Interviewer: The target is a bacterial DUF4440 domain-containing protein.

Target sequence: MSATSCLVAFLACAHPAIKADNVEIQILDLEHQRQQAQLSGDWQTIAQLNAPDFTEIAGTGLIRTGAQNAEAMRSGVLKFDKVDYSDQEVRLYGNVAIVTGIGHRSGSFGGSAFEQRFRYTRIYARQEGGWRVVFAQTTRIEAPTP

Starting minibinder: MKKAKVELETENGNKVILVLVKEEENGKEELKADQQFEPNPDSPPEFTEKDHEKLVELIEDALRELGIIK

Modelled complex:
């Protein structure tokens, strides 16, 4: 079954002049890089996208460090089969950006399969060397059907 | 260096503390974040969608307090 990607191919519409030197586009590109890195198991790119001391509140409420996530990917404990981010909204405030969106991910952790849909928030901050994620939180928005 | 604190009690009774720190690094302002999660042992740790919406609102309030949002 093939689904036509309903990706609006390009917003070639007449925007106001791109604000903040294309920062919104840069942030969405970083979101895309994260998606691709997760799908390919590229833990090094994930580590580079996060601030050094980054932590997140997982949908389960557990605090996980960026290092824990990268190690899980490096070791093969965490594998992704599906990673889709959609409905993204970027709120730009100078050197800070708040991204919200919807995520769909599936894969395995330690051999146990998972699939989840969630709403997420990521805060990017401009640091030495570029934009990095300093905070993230995910909120599950669908329970699995029994 | 300026700090703003986000405190959220989730609908399930868990507490999230997020401290946003605005500091100067090499002549540039940078934002850092430090967070803690305090679970309520008698409740699920999950956020609801209302919790998520409130968290974003509180983050924006904190950014306003720091002068990042005008």
């Amino acid at each position: 079954m093939s689904a036509t990607s309903c990706l609006v191919a390009f917003l070639a519409c007449a925007h106001p002049a791109i604000k903040a030197d294309n920062v919104e586009i840069q942030i969405l590109d970083l979101e895309h890089q994260r998606q691709q890195a997760q799908l390919s198991g590229d833990w090094q790119t994930i580590a580079q996208l996060n601030a050094p001391d980054f932590t997140e509140i997982a949908g389960t409420g557990l605090i996980r460090t960026g290092a824990q996530n990268a190690e899980a990917m490096r070791s093969g404990v965490l594998k992704f089969d599906k990673v889709d981010y959609s409905d993204q909204e970027v709120r730009l405030y100078g050197n800070v950006a708040i991204v919200t969106g919807i995520g769909h991910r599936s894969g395995s952790f330690g051999g146990s399969a998972f699939e989840q849909r969630f709403r997420y928030t990521r805060i990017y901050a401009r640091q030495e060397g570029g934009w990095r994620v300093v905070f993230a939180q995910t909120t599950r928005i669908e329970a699995p059907t029994p | 260096m300026k700090k703003a604190k986000v405190e959220l009690e989730t609908e399930n009774g868990n507490k999230v503390i997020l401290v946003l720190v605005k500091e100067e690094e090499n002549g540039k302002e940078e934002l850092k974040a430090d967070q803690q999660f305090e679970p309520n042992p008698d409740s699920p740790p999950e956020f609801t969608e209302k919790d998520h919406e409130k968290l974003v609102e509180l983050i924006e309030d904190a950014l306003r307090e720091l002068g990042i949002i005008k």

Every structure and binding change here is computed, not measured.

What happens to binding in the Q35Y mutant, on the binder's third strand?

Designer: It likely goes down. Glutamine hydrogen-bonds to the target's T55, including its backbone, and packs against T55, E56, I57 and F135. Tyrosine lies against T55 and I63 without those bonds, and contacts with target V134 and V96 disappear elsewhere. The ring seems a poor replacement for a slender amide, so the starting design remains our reference.

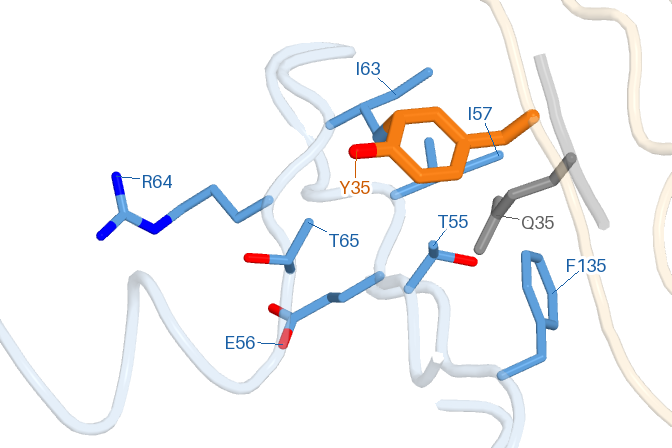
Q35Y near target T55, I57, I63 and F135, with the old side chain gray, the new one orange and target residues blue. Dashes in these pictures mark polar contacts in a single prediction; the text goes by what most predictions agree on, which may be fewer bonds.

Interviewer: How does F47Y, in a binder loop, change affinity?

Designer: Probably lowers it. Both rings pack against the target's I57, Q137 and T139, so the contacts don't explain the drop. Perhaps the added hydroxyl is costly to bury without a partner. F47 stays.

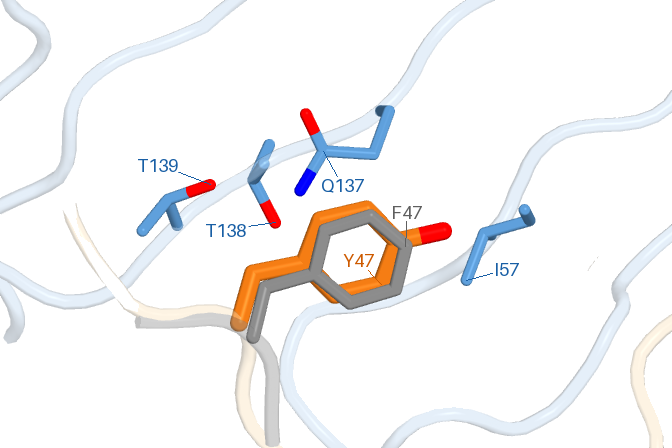
F47Y beside target I57, Q137, T138 and T139.

Interviewer: How would binding shift if that position took on leucine, F47L?

Designer: It would likely weaken. Leucine keeps the target's I57 and Q137 but no longer reaches T139. Together with the tyrosine result, that suggests a site suited to a full-sized, nonpolar ring. The reference is unchanged.

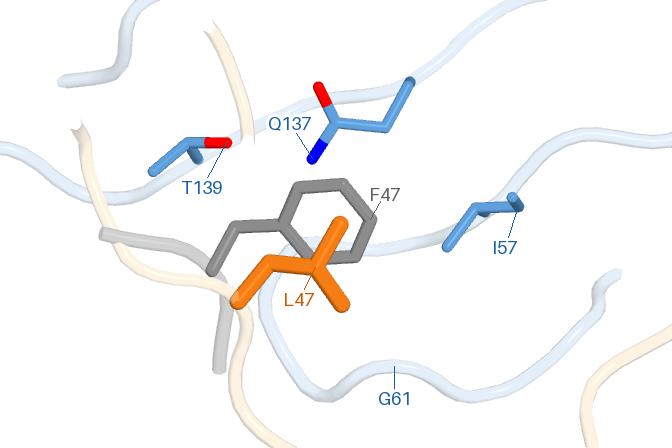
F47L beside target I57, G61, Q137 and T139.

Interviewer: What happens with I59L and E60P together, in the binder's helix?

Designer: Binding likely goes down, so neither is kept. Residue 59 still touches target I123 but trades F135 for I98. Proline at 60 rests against target Y93, giving up glutamate's hydrogen bond to it and the salt bridge with R91. Proline also tends to disrupt helices, though this mutant can't separate the two substitutions.

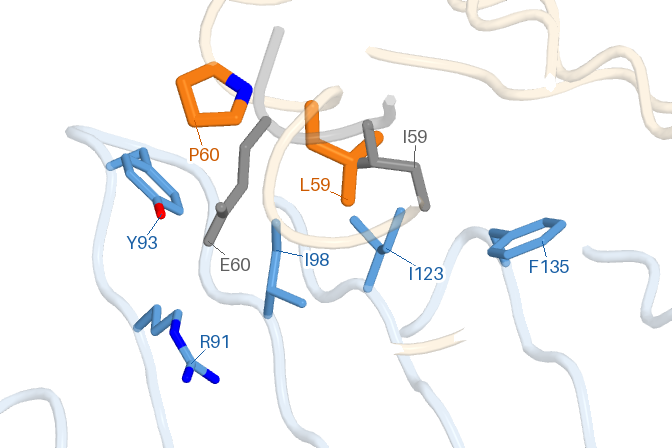
I59L and E60P with target R91, Y93, I98, I123 and F135.

Interviewer: How does the loop substitution E46D affect affinity?

Designer: Probably leaves it about unchanged. Glutamate only grazes the target's G59, whereas aspartate forms a salt bridge with R140. An exposed charge pair may gain little over interacting with water. The reference keeps E46.

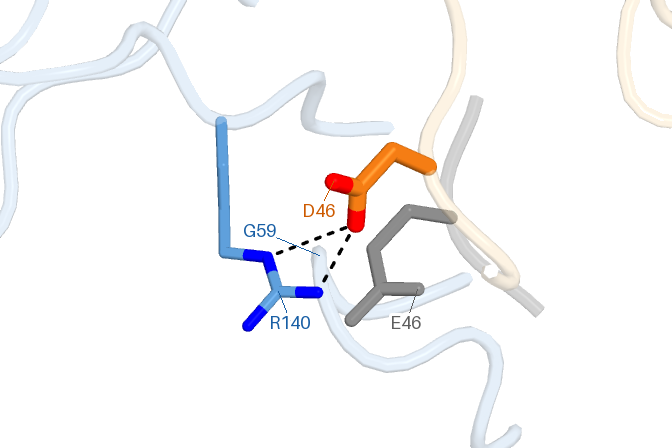
E46D near target G59 and R140.

Interviewer: And if the binder took on P45S, next door?

Designer: Binding would likely weaken. Proline packs against the target's T60, while serine merely brushes G59, T139 and R140. A small polar residue offers less surface for packing and may loosen the loop. Serine is dropped.

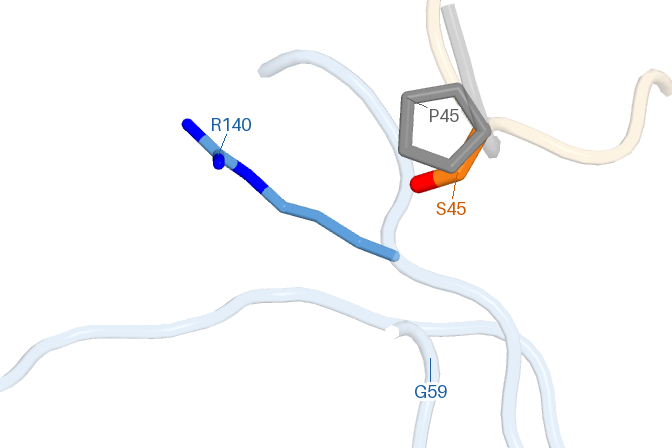
P45S near target G59 and R140, with the old binder overlaid on the new pose.

Interviewer: What happens with H52N in the helix plus I69L near the binder's C-terminus?

Designer: Binding likely goes down. Histidine packs against the target's T100 and R119 and hydrogen-bonds to T121. Asparagine exchanges all that for a hydrogen bond to T139. Either residue at 69 touches target Y93, so I suspect the loss of histidine's ring, but that change isn't tested alone. Neither carries forward.

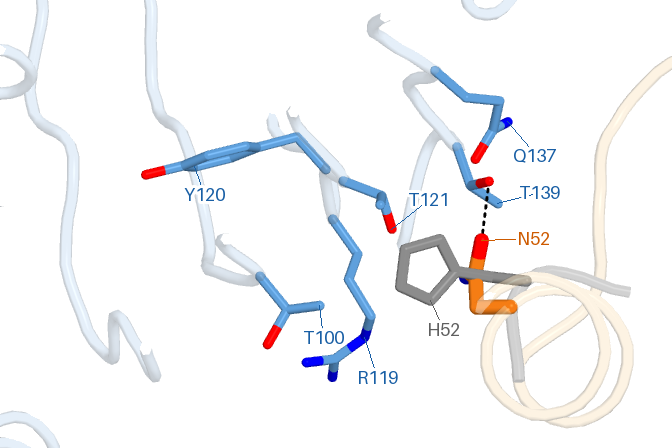
H52N among target T100, R119, T121 and T139.

Interviewer: How does A33F, on the third strand, change affinity?

Designer: Probably very little. Alanine touches the target's V134, and phenylalanine adds I123 and F135. Meanwhile, binder L63 loses target V96, so the extra bulk may gain packing in one place at the expense of another. A33 stays.

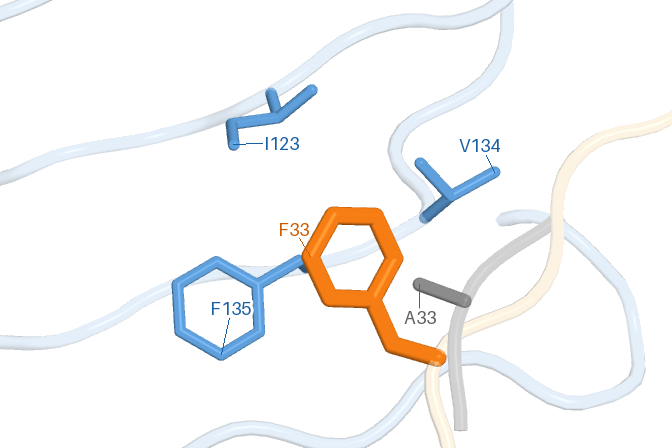
A33F beside target I123, V134 and F135.

Interviewer: How would binding shift with K28M, earlier on that strand?

Designer: It would probably strengthen. Lysine has no persistent contact with the target, whereas methionine packs against its Q127. An uncharged, flexible side chain plausibly settles there more easily. This mutant becomes the reference.

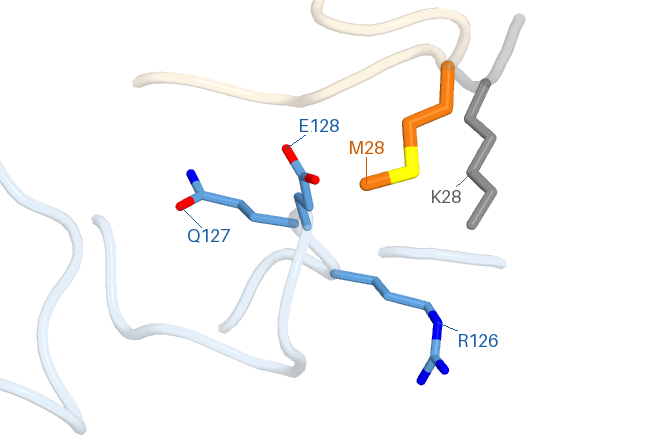
K28M near target R126, Q127 and E128.

Interviewer: What happens when F37P is added, in the loop after that strand?

Designer: Binding likely falls sharply. Phenylalanine packs against the target's I57, G61 and I63, but proline hardly reaches I63. Binder M28 and P45 also lose their contacts with target Q127 and T60. Such scattered losses suggest that proline's constrained backbone disturbs how the binder sits. It isn't kept.

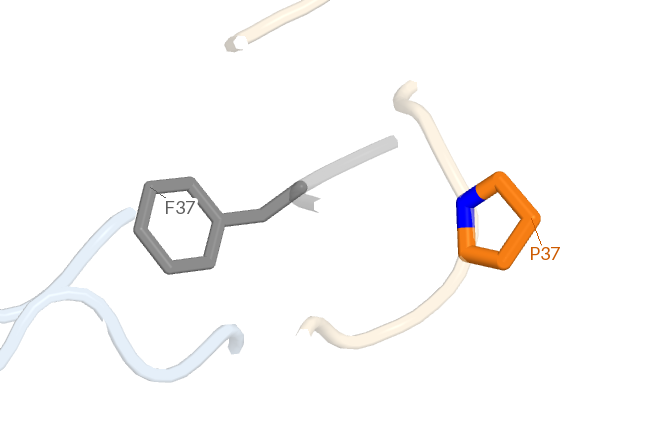
F37P, with the old binder overlaid on the new pose and no target residue near enough to draw.

Interviewer: How does pairing E29R, on the third strand, with F47Y change affinity?

Designer: Probably lowers it greatly. In the reference, E29 skims the target's N95 and R126, and F47 packs against Q137 and T139. The mutant has no reliably predicted placement, so I can't describe its contacts. Arginine near target R126 could be repelled, but F47Y is already unfavorable in the starting design, and E29R's share is unknown. The reference stands.

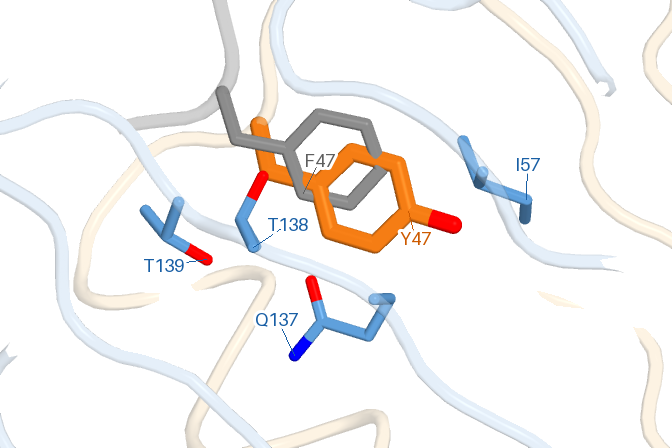
F47Y with target I57, Q137, T138 and T139.

Interviewer: How would binding shift if the binder's loop took on P39N and P45I?

Designer: It would probably strengthen a great deal. P39 has no lasting contact, while asparagine packs against target L62 and I63 and hydrogen-bonds to I63's backbone. Isoleucine at 45 leaves target T60 for I57, G61 and I63, and its backbone hydrogen-bonds to G61's. Binder P44 also gains G61, although Q35 loses its packing with T55 and I57 and its bond to T55's backbone.

Replacing prolines frees backbone NH groups and may let the loop fit along this target strand. The credit belongs to the pair, and both enter the reference.

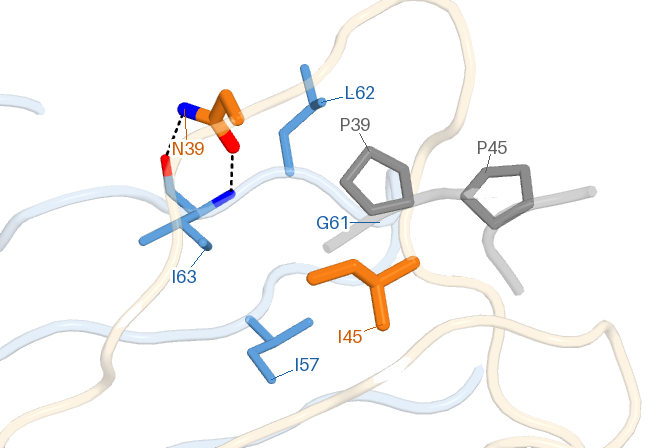
P45I and P39N with target I57, G61, L62 and I63, the old binder overlaid on the new pose.

Interviewer: What happens to binding with L55F, in the helix?

Designer: It likely stays put. Leucine packs against the target's Q137. Phenylalanine adds F135, and binder H52 picks up target T139. The larger ring appears to fit without a net advantage, so L55 remains.

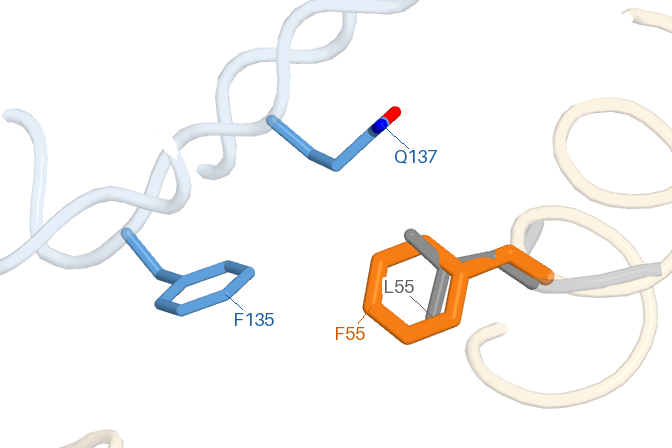
L55F beside target F135 and Q137.

Interviewer: How does I69E, in the binder's tail, change affinity?

Designer: Probably leaves it much the same. Isoleucine's packing against target Y93 gives way to a hydrogen bond between the backbones of E69 and target G94. Binder K70 takes over at Y93, while F37 gains target I57 and I45 loses G61. These exchanges may cancel out. The reference keeps I69.

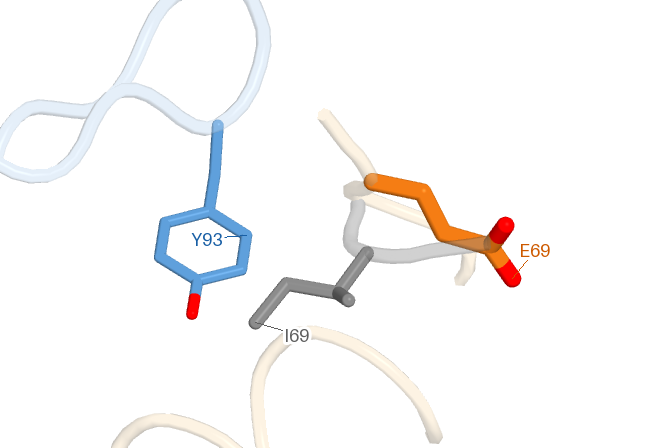
I69E near target Y93.

Interviewer: How would binding shift with I45K, back in the loop?

Designer: It would likely weaken severely. Lysine only brushes the target's T60 and G61, losing isoleucine's packing with I57, G61 and I63 and the backbone bond. Binder N39 also lets go of target L62 and I63. New contacts from binder E46, L55 and I59 don't compensate. Lysine has a backbone NH too, so the loop seems to need a hydrophobic side chain here to hold it in place. I45 stays.

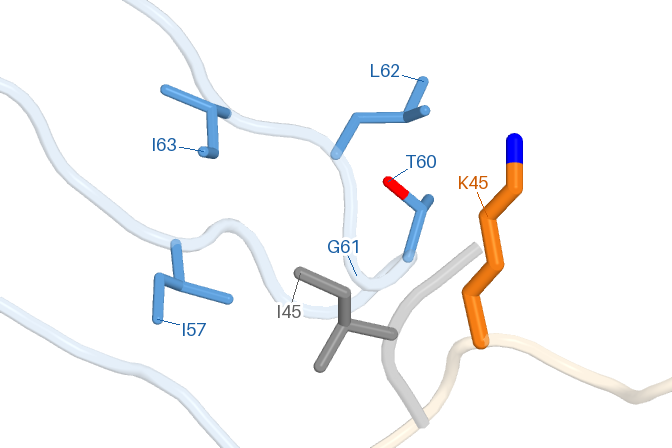
I45K with target I57, T60, G61, L62 and I63.

Interviewer: What happens to binding with F37T, in the same loop?

Designer: It likely goes up, and the substitution is kept. In this reference, phenylalanine packs only against target I63, and so does threonine. Binder Q35 regains packing with target T55 and L55 with F135, while N39 loses L62. With I45 now covering target I57 and G61, the large ring may be dispensable, and threonine avoids proline's backbone restrictions.

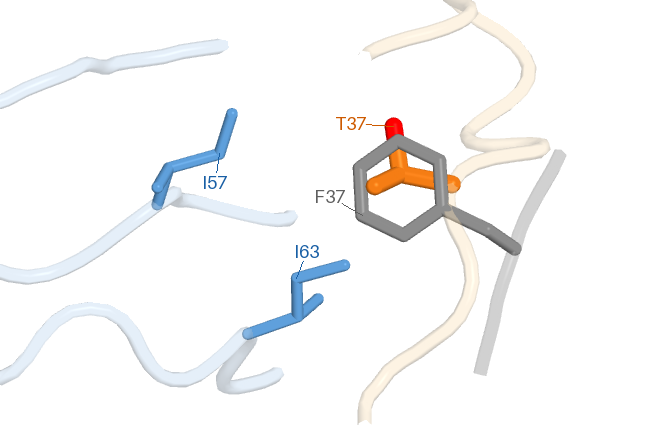
F37T beside target I57 and I63.

Interviewer: Which design comes out best overall?

Designer: The one carrying K28M, F37T, P39N and P45I. It is predicted to bind far better than the starting design, with a confidently modelled interface, although M28's contact with target Q127 doesn't persist in it.

Final sequence: MKKAKVELETENGNKVILVLVKEEENGMEELKADQQTENNPDSPIEFTEKDHEKLVELIEDALRELGIIK

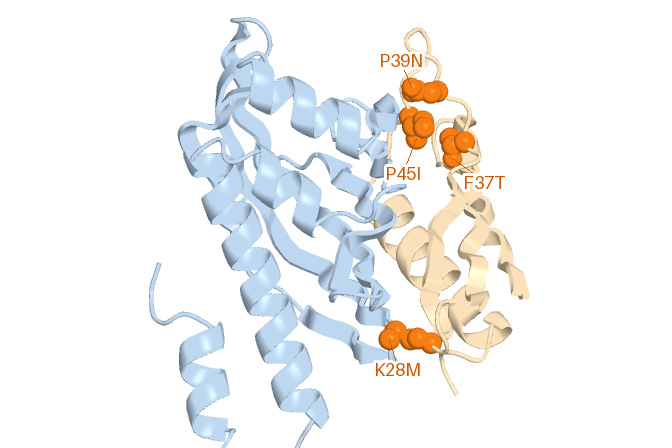
The final complex, with the target pale blue, the binder pale orange and side chains that differ from the start as orange spheres.

Interviewer: So what does this target want from a binder?

Designer: The predictions favor a loop that lies closely along the target's I57, G61 and I63. On the binder, that means hydrophobic isoleucine at 45, asparagine at 39 bonding to the target's backbone, and, once those are present, compact threonine at 37. They also favor glutamine at 35 to hydrogen-bond with target T55, phenylalanine at 47 across I57, Q137 and T139, and methionine over lysine at 28.

In the helix, the favored design keeps H52 against target R119 and T121, and acidic E60 against R91 and Y93, though both are only changed in paired substitutions. Nonpolar binder residues L55, I59, L63 and I68 cover the target's sheet around F135, I123, I98 and V96.

The predictions argue against serine or lysine at 45, proline at 37, tyrosine at 35 or 47, leucine at 47, and the pairs I59L with E60P, H52N with I69L, and E29R with F47Y. Larger rings at 33 or 55 and a salt bridge from 46 add contacts but bring no clear predicted gain.